The target is a KaiC-like domain-containing protein from the DPANN group of archaea; the sequence shown may be a single domain of it. KaiC-like domains belong to a broad family of ATP-binding proteins.

Target sequence: MVDIKSELKSNQTILFVMSSGEYNENIVSVIKKLSGNICYITTNKTFYSLKEIFLKKKIEIGNIVFIDTISKAMMKIPDQSEDVYYVSSPGALTELSLVIKKFLKHDFDYLVFDAVTNLLTYQDNNMCNKFLADLVDKVKRSKTRAIFYAVESSNNEDLIAKVGTVVDKVIRGKFSKSFVLSNEKIEKIKINKEG

The site lies where several loops meet the ends of strands and a helix. Strand residues Val65, Val84 and Tyr85 and helix residue Phe103 offer greasy and aromatic surface, as does Phe108 in a loop. Around them sit the acids Glu60, Glu82, Asp83, Asp107 and Asp109, the basic Lys102, and the polar loop residues Ser35, Asn37, Asn63 and His106.

The binder is a nanobody, a single antibody domain that usually grips its target with three loops, CDR1, CDR2 and CDR3. Both chains are numbered sequentially.

Starting binder: QVQLVESGGGLVQAGGSLRLSCAASGSILKLYSMGWYRQAPGKERELVAAISSNGKTNYADSVKGRFTISRDNAKNTVYLQMNSLKPEDTAVYYCNFNRNLEFLPPNLNRDYWGKGTPVTVSS

The predicted pose of the binder on its target:
Amino acid sequence: MVDIKSELKSNQTILFVMSSGEYNENIVSVIKKLSGNICYITTNKTFYSLKEIFLKKKIEIGNIVFIDTISKAMMKIPDQSEDVYYVSSPGALTELSLVIKKFLKHDFDYLVFDAVTNLLTYQDNNMCNKFLADLVDKVKRSKTRAIFYAVESSNNEDLIAKVGTVVDKVIRGKFSKSFVLSNEKIEKIKINKEG
Amino acid sequence: QVQLVESGGGLVQAGGSLRLSCAASGSILKLYSMGWYRQAPGKERELVAAISSNGKTNYADSVKGRFTISRDNAKNTVYLQMNSLKPEDTAVYYCNFNRNLEFLPPNLNRDYWGKGTPVTVSS
Repeated sequence: MVDIKSELKSNQTILFVMSSGEYNENIVSVIKKLSGNICYITTNKTFYSLKEIFLKKKIEIGNIVFIDTISKAMMKIPDQSEDVYYVSSPGALTELSLVIKKFLKHDFDYLVFDAVTNLLTYQDNNMCNKFLADLVDKVKRSKTRAIFYAVESSNNEDLIAKVGTVVDKVIRGKFSKSFVLSNEKIEKIKINKEG
Repeated sequence: QVQLVESGGGLVQAGGSLRLSCAASGSILKLYSMGWYRQAPGKERELVAAISSNGKTNYADSVKGRFTISRDNAKNTVYLQMNSLKPEDTAVYYCNFNRNLEFLPPNLNRDYWGKGTPVTVSS
């Protein structure tokens, strides 16, 4: 129904809002549909965890360069790889911003940010909003197209709403299912009242 | 892992032409410089031609005007059209795919080489 590749062709920056139950399937589905060089920023799963997940699903990662914000915070010296650059922590927003800026100078077709909502574990709403607005602006000044993941919870509605105002489009998980069901319910009620 | 497969080499008379091709397995679409190097017996491997991710070409002086490099990103393939061949062009030709992300740590760089394809130019 919603084709992520087509949406990114029409919208340079997308916020992809999903439930926690949809997260694991969605991160695989998005990567399968993107054909190009990917800068993958992870604040949730480590590089090696994502590598395992993608390889298990027969996804080659030769077109992906990862920015891992988790592993250094968990380990003193994570193993080196040609596929990953390590940032000190998800809360090191200045360091992360500088690294992303350097990556955006190269010909990445896509940037995947997995996930913006995880930043709230490490930084307050204002710092996260400032960082993300600046990042979206940097992406818009580049040729890269970006998809930002948000995993909904009761504590992150304000962040999702604010980021939603700066990106080109907001897409919800199985977006059409929830939205279509709501619209069908409204239309059915209207029809029943008239009939 | 990426594997590079060269083809198109062989024996050719001076003044003749050959077209080398090199295809990469896997999902390598952009960010790579693609190129050809050659090594004659007893000599060091030398650059013949390279084409950057944005299409900019670079040629060794000895082949300028005779050789043309091109790439097909959809096929992860680089080509070398070799015209007006000379006996001095006799060498093993190696395909190279290279990623160099300037200003980032060197562990992000990649350097893939083919096994080589021999080219012999007889007089």

Structures and outcomes here are all computed; nobody has measured binding. In each round, one or two replacements are made in the incumbent, the best design so far. The model finds no trustworthy placement for the starting binder on the target, so the first rounds have no reliable contacts to compare.

## Round 1: position 112

Tyr112, near the end of the binder's CDR3, is aromatic and has no dependable contact in the model. What is the predicted binding outcome of Tyr112 to Lys?

Result: A reduction, so the incumbent keeps Tyr112. Lys112 has no dependable contact either. The replacement trades an aromatic ring for a flexible charged chain, but the contacts do not explain the loss.

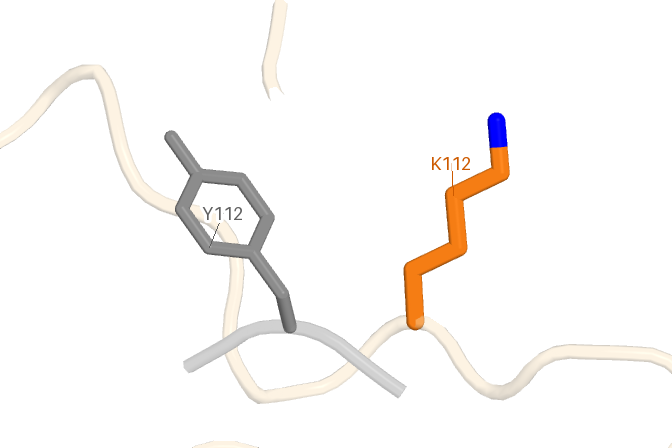
Tyr112 to Lys, with the old side chain gray and the new one orange; target residues, blue in these close-ups, are too far away to be drawn here. Only one of the repeated predictions is pictured each time, with dashes for its possible hydrogen bonds; a bond that most other predictions lack is treated as absent in the text.

## Round 2: positions 53 and 112

Two replacements arrive together: Ser53 to Gln in CDR2 and Tyr112 to His in CDR3. Neither old residue has a reliable contact. With respect to the target, is this variant predicted to be an improvement on the incumbent?

Result: No, a step backward, and neither change is kept. The new residues are not reliably placed, so the model offers no reason and no way to divide the blame.

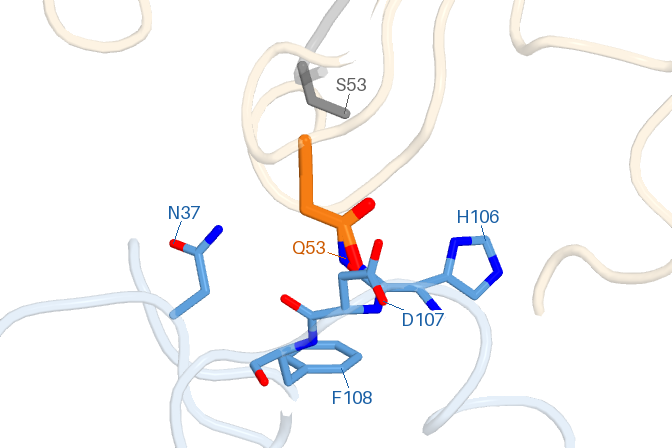
Ser53 to Gln, near target residues Asn37, His106, Asp107 and Phe108.

## Round 3: positions 31 and 104

Leu31 to Ile in CDR1 is joined by Leu104 to Val in CDR3. Both swaps keep a greasy side chain and change its shape; neither leucine has a dependable contact beforehand. Is the pair tolerated without loss of predicted affinity?

Result: No, predicted affinity is lost, and both leucines stay. With no trustworthy pose before or after, the cause remains open.

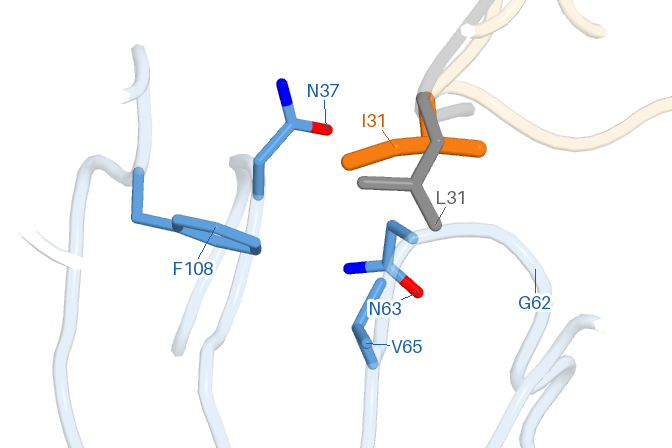
Leu31 to Ile, near target residues Asn37, Gly62, Asn63, Val65 and Phe108.

## Round 4: positions 103 and 104

Both replacements sit side by side in CDR3: Phe103 to Val and Leu104 to Gly. Neither old residue is reliably placed against the target. What is the predicted binding outcome?

Result: An improvement. Both replacements are carried forward. The binder's Val103 now rests against the target's Tyr85 and Phe103, and Gly104 makes light contact with the target's Tyr85 and Lys102. Smaller side chains may let this stretch come closer to the aromatic surface, though the pair cannot be split to say which matters more.

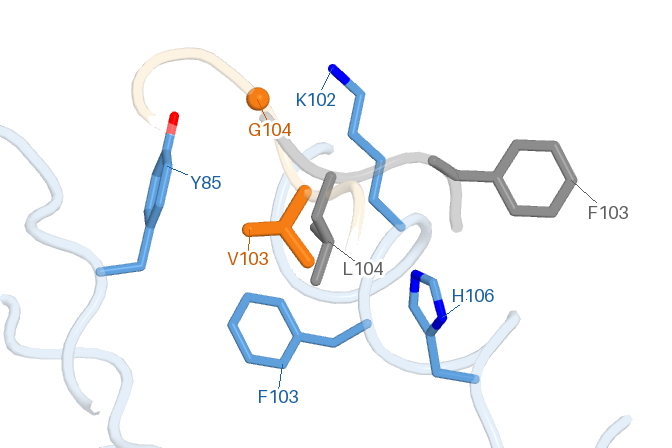
Phe103 to Val and Leu104 to Gly, near target residues Tyr85, Lys102, Phe103 and His106.

## Round 5: positions 27 and 99

Ser27 to Tyr in CDR1 comes with Arg99 to Thr in CDR3. In the incumbent, Ser27 hydrogen-bonds to the target's Glu60. The side chain of Arg99 hydrogen-bonds to the backbone of the target's Glu82 and forms a salt bridge with Asp83. Is the double variant predicted to be an improvement on the incumbent?

Result: No, a large step backward, and the incumbent stands. Neither new residue is reliably placed. Threonine has no charge to offer Asp83, which may contribute, but Ser27 changes too, so the loss cannot be pinned on one position.

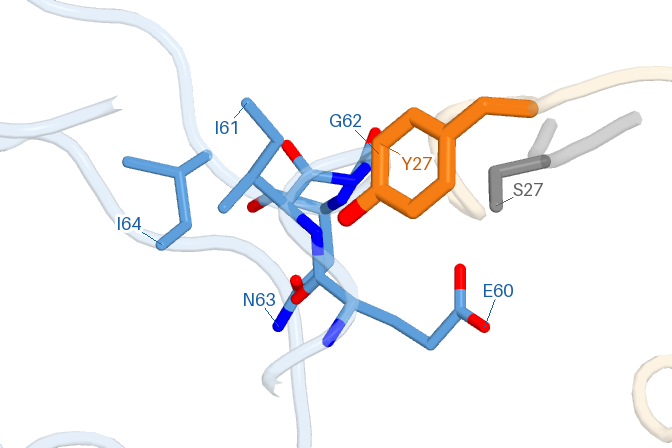
Ser27 to Tyr, near target residues Glu60, Ile61, Gly62, Asn63 and Ile64.

## Round 6: position 103

The binder's Val103 rests against the target's Tyr85 and Phe103. A single replacement, Val103 to Ala, trims it. Is it tolerated without loss of predicted affinity?

Result: No, predicted affinity falls sharply, and Val103 stays. Ala103 has no dependable contact. Alanine is probably too small to fill the space beside the two aromatic residues.

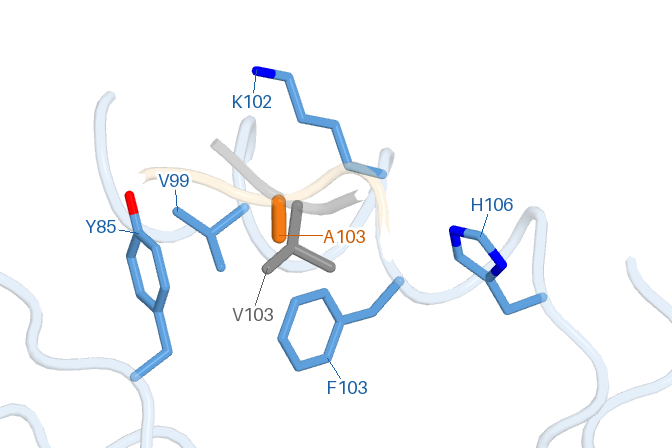
Val103 to Ala, near target residues Tyr85, Val99, Lys102, Phe103 and His106.

## Round 7: positions 103 and 109

Val103 to Tyr enlarges the same CDR3 position, while Asn109 to His changes a residue farther along the loop. Val103 still lies against the target's Tyr85 and Phe103; Asn109 only grazes the target's Glu82. What is the predicted binding outcome?

Result: A large reduction, so neither replacement is kept. Both new residues lack a reliable placement. Tyrosine may be too bulky for the space valine occupies, but the histidine could share the blame.

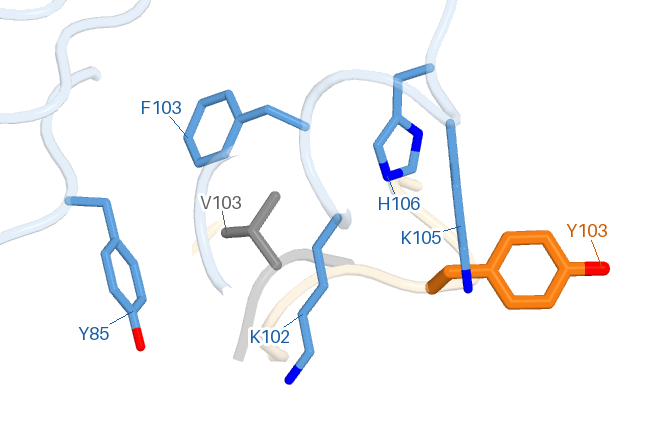
Val103 to Tyr, near target residues Tyr85, Lys102, Phe103, Lys105 and His106.

## Round 8: positions 30 and 109

Lys30 to Arg in CDR1 is paired with Asn109 to Thr in CDR3. The backbone of Lys30 hydrogen-bonds to the target's Asn37, and Asn109 again only grazes Glu82. Is this variant predicted to be an improvement on the incumbent?

Result: Yes, an improvement, and both replacements are carried forward. Arg30 now lies against the target's Asp107 and Asp109 and forms salt bridges with both, while the backbone of Thr109 hydrogen-bonds to Glu82. The binder's Arg110 gives up a salt bridge with Glu82. Opposite charges at position 30 plausibly help, but the two changes cannot be credited separately.

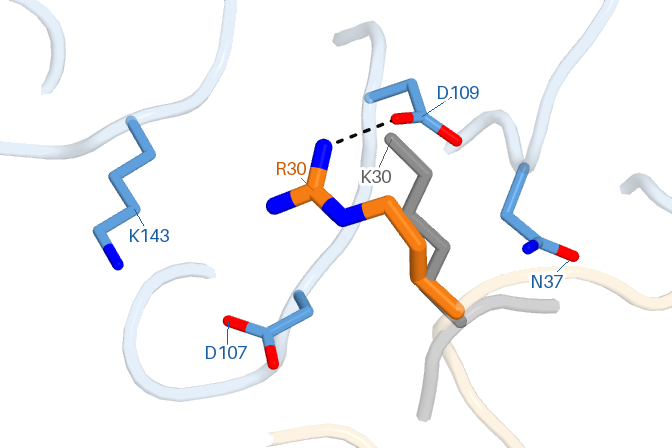
Lys30 to Arg, near target residues Asn37, Asp107, Asp109 and Lys143.

## Round 9: position 29

Leu29, in CDR1, has only a slight contact with the target's Asn37. Is Leu29 to Ala tolerated without loss of predicted affinity?

Result: Yes, and predicted affinity even improves, by a large margin. Ala29 is carried forward. Its own contact stays just as slight, but its neighborhood gains: the binder's Val2 meets the target's Gly62, Ser27 hydrogen-bonds to Ser35, and the backbone of Ile28 bonds to Asn37. A smaller side chain may let CDR1 settle better.

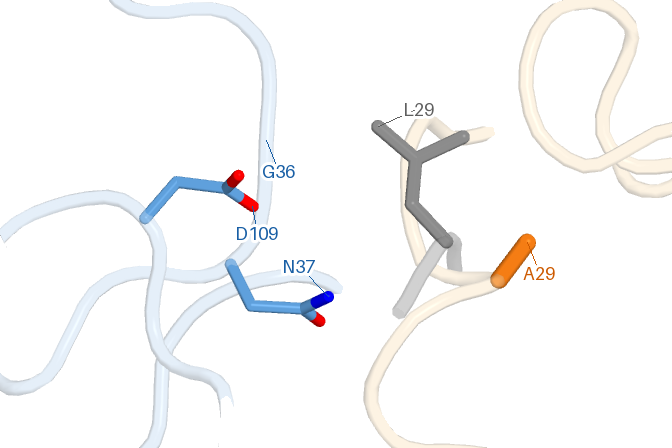
Leu29 to Ala, near target residues Gly36, Asn37 and Asp109.

## Round 10: positions 28 and 101

Ile28 to Val in CDR1 comes with Leu101 to Ile in CDR3. Ile28 lies against the target's Asn63, and its backbone bonds to Asn37. Leu101 nestles against the target's Val65, His106 and Phe108. What is the predicted binding outcome?

Result: A large reduction, and both old residues stay. Val28 keeps only faint contact with Asn37 and Gly62. Ile101 holds its old contacts and adds the target's Phe103, yet Ser27's bond to Ser35 and Arg30's salt bridge to Asp107 disappear. The loss may lie in CDR1, but the paired edits leave that uncertain.

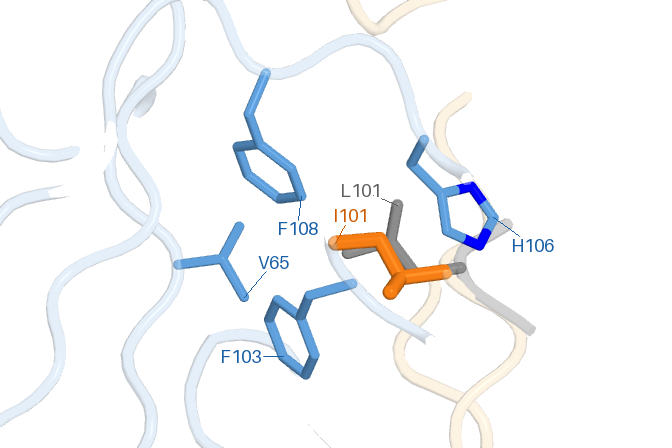
Leu101 to Ile, near target residues Val65, Phe103, His106 and Phe108.

## Round 11: positions 31 and 108

Leu31 to Ala in CDR1 is combined with Leu108 to Asn in CDR3. Leu31 covers the target's Asn37, His106, Asp107 and Phe108; Leu108 covers Glu82, Val84 and Tyr85. Is the variant predicted to be an improvement on the incumbent?

Result: No, a large step backward, and both leucines remain. Neither new residue is reliably placed. The likely reason is lost greasy surface, since alanine is small and asparagine is polar, though the share owed to each is unknown.

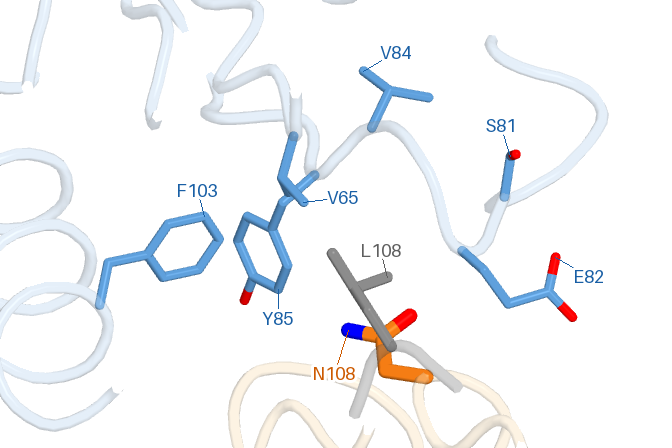
Leu108 to Asn, near target residues Val65, Ser81, Glu82, Val84, Tyr85 and Phe103.

## Round 12: position 30

Arg30 in CDR1 forms salt bridges with the target's Asp107 and Asp109. Is Arg30 to Tyr, made alone, tolerated without loss of predicted affinity?

Result: No, predicted affinity drops by a large amount, and Arg30 stays. Tyr30 only skims the target's Asn37 and Asp109, and nearby contacts from Val2, Ser27 and Ile28 vanish. A bulky aromatic ring seems a poor match for this polar, acidic patch.

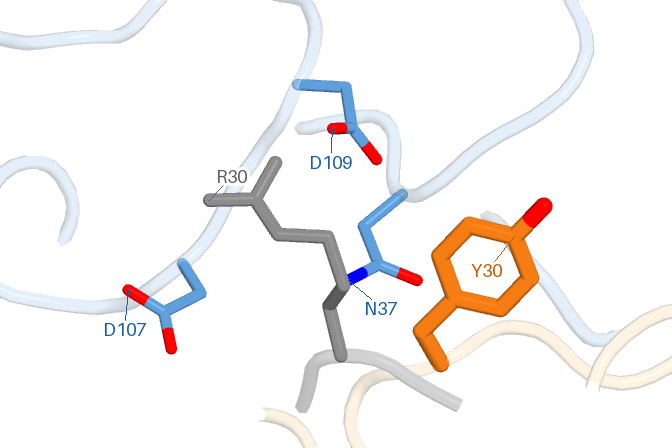
Arg30 to Tyr, near target residues Asn37, Asp107 and Asp109.

## Round 13: positions 101 and 110

Leu101 to Ile returns, now with Arg110 to Lys, also in CDR3. Leu101 contacts the target's Val65, His106 and Phe108, and Arg110 has a salt bridge with Asp83. What is the predicted binding outcome?

Result: A large reduction, so the incumbent is unchanged. Locally little is lost: Ile101 adds the target's Phe103, and Lys110 keeps the salt bridge and touches Glu82. Contacts from Val2, Ser27 and Arg30 weaken or vanish in CDR1 and the framework, but why these swaps should cause that is unclear.

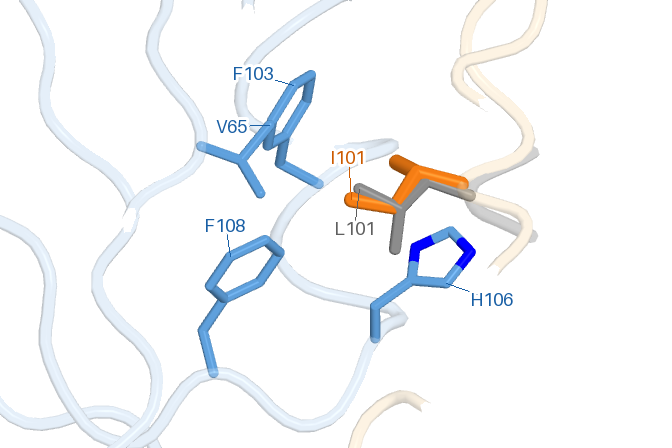
Leu101 to Ile, near target residues Val65, Phe103, His106 and Phe108.

## Round 14: positions 103 and 112

Val103 to Tyr is tried again, this time with Tyr112 to Arg. Val103 now sits against the target's Tyr85, Lys102 and Phe103, while Tyr112 has a marginal contact with Gly62. Is the variant predicted to be an improvement on the incumbent?

Result: No, a large step backward, and neither replacement is kept. Both new residues lose any dependable placement. Excess bulk at position 103 is again a plausible cause, but not an isolated one.

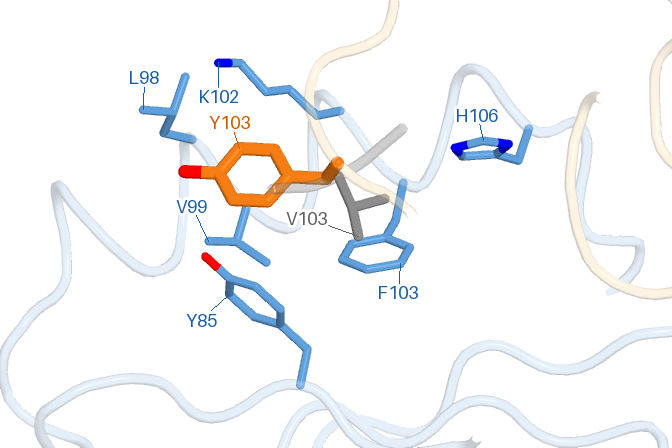
Val103 to Tyr, near target residues Tyr85, Leu98, Val99, Lys102, Phe103 and His106.

## Round 15: positions 28 and 105

Ile28 to Val is paired with Pro105 to Leu in CDR3. Ile28 contacts the target's Asn63 and bonds through its backbone to Asn37; the backbone of Pro105 bonds to Tyr85. Is the pair tolerated without loss of predicted affinity?

Result: No, predicted affinity is lost, and both old residues stay. Val28 keeps its contacts, whereas Leu105 has just a weak touch on Tyr85. Nearby, Gly104 loses its backbone bond to Lys102 and Pro106 its contact with Tyr85. Leucine is more flexible than proline, which may loosen this stretch, though the edits remain joined.

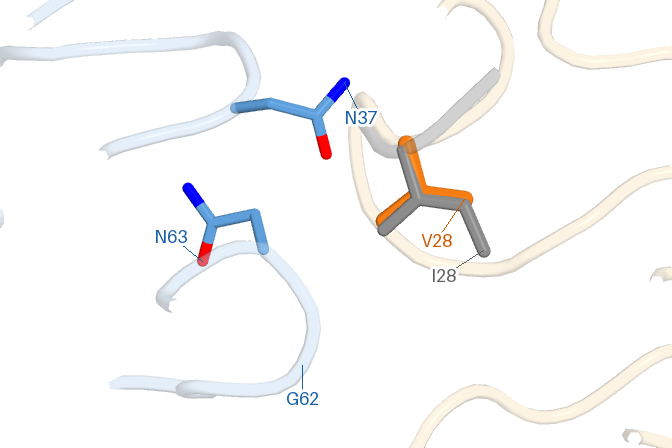
Ile28 to Val, near target residues Asn37, Gly62 and Asn63.

## Round 16: position 103

Val103, still set against the target's Tyr85, Lys102 and Phe103, gets a slightly larger relative. What is the predicted binding outcome of Val103 to Ile, made alone?

Result: A reduction, and Val103 stays. Ile103 keeps all three contacts and even adds a backbone hydrogen bond to Lys102, so the listed contacts do not explain the loss. The extra bulk may fit less comfortably.

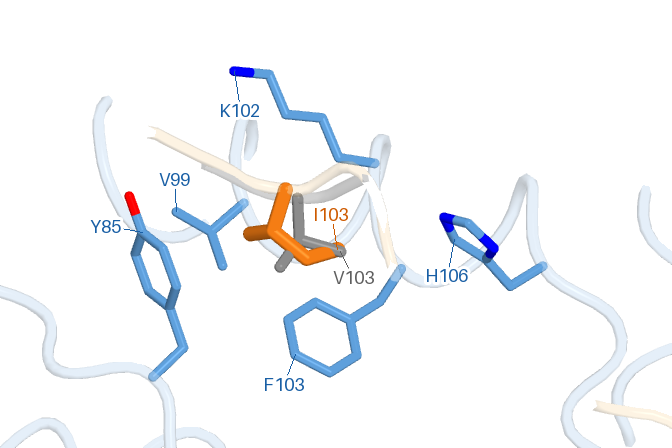
Val103 to Ile, near target residues Tyr85, Val99, Lys102, Phe103 and His106.

## Round 17: position 30

Arg30, with its salt bridges to the target's Asp107 and Asp109, is replaced by a small, uncharged residue. Is Arg30 to Ser predicted to be an improvement on the incumbent?

Result: No, roughly equal, so the incumbent keeps Arg30. Ser30 hydrogen-bonds to the target's Asn37 and Asp109 and to the backbone of Asp107. These polar bonds may make up for the lost charge.

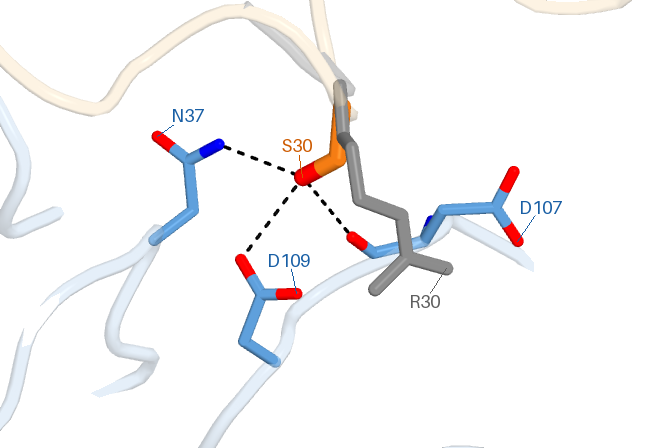
Arg30 to Ser, near target residues Asn37, Asp107 and Asp109.

## Round 18: positions 102 and 109

Two CDR3 replacements come together: Glu102 to Ser and Thr109 to Tyr. The backbone of Glu102 bonds to the target's His106, and that of Thr109 to Glu82. Is the pair tolerated without loss of predicted affinity?

Result: Yes, tolerated with predicted affinity essentially unchanged; the incumbent stays as it is. Both bonds survive, probably because they are made by the backbone and not by the side chains that change.

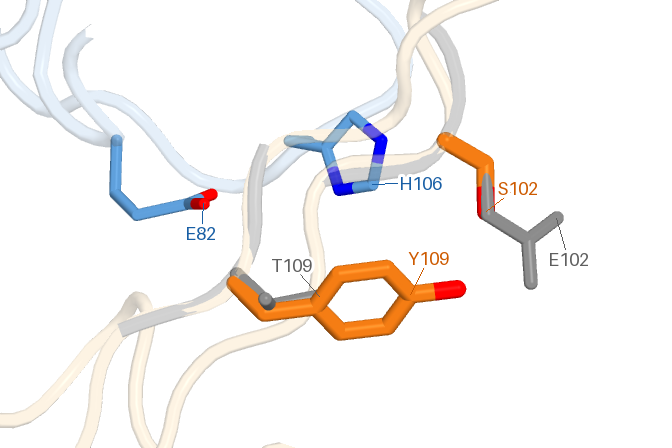
Glu102 to Ser and Thr109 to Tyr, near target residues Glu82 and His106.

## The best design and what the target wants

The best design overall is the incumbent set in round 9. It carries Ala29, Arg30, Val103, Gly104 and Thr109, and is predicted to be far better than the starting binder.

Final binder: QVQLVESGGGLVQAGGSLRLSCAASGSIARLYSMGWYRQAPGKERELVAAISSNGKTNYADSVKGRFTISRDNAKNTVYLQMNSLKPEDTAVYYCNFNRNLEVGPPNLTRDYWGKGTPVTVSS

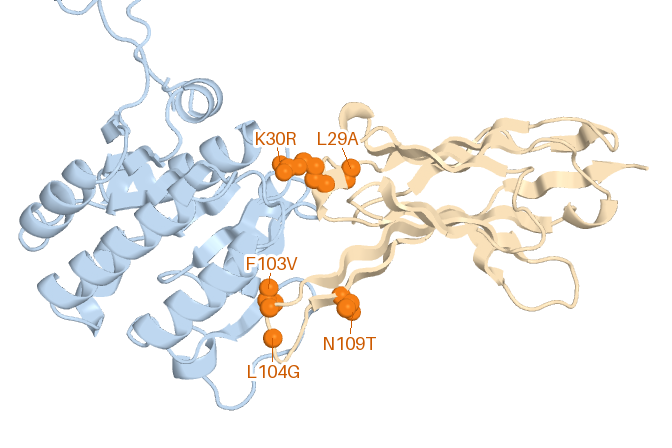
The whole final complex, with the target pale blue, the binder pale orange, and the side chains that differ from the start shown as orange spheres.

The predictions favor a binder that reaches this site with CDR1 and CDR3. The clearest lesson is at position 103, beside the target's Tyr85, Lys102 and Phe103: valine suits it, alanine alone is far worse, and isoleucine alone is worse. Tyrosine fails twice, each time with a partner.

In CDR1, position 29 favors small alanine over leucine. Position 30, facing Asn37, Asp107 and Asp109, favors a side chain that can form polar bonds: arginine and serine come out level, while tyrosine is far worse. A positive charge is therefore useful but not essential.

Greasy side chains appear to matter at 31, 101 and 108, where leucines meet the target's Val65, Val84, Tyr85 and Phe108. Even isoleucine at 101 comes with large losses, but always in company. Isoleucine at 28 and proline at 105 also look worth keeping, with the same caution.

Arginines at 99 and 110 suit the acidic Glu82 and Asp83, though no round tests either alone. Positions 102 and 109 look more forgiving, since their main bonds come from the backbone. Tyr112 is best left in place: lysine alone is worse there, for reasons the contacts do not show.

What to avoid, then, is a side chain at 103 that is smaller or larger than valine, a bulky aromatic at 30, and the loss of greasy cover at 31 and 108 together. These remain predictions, and whether any of the designs binds is still unknown.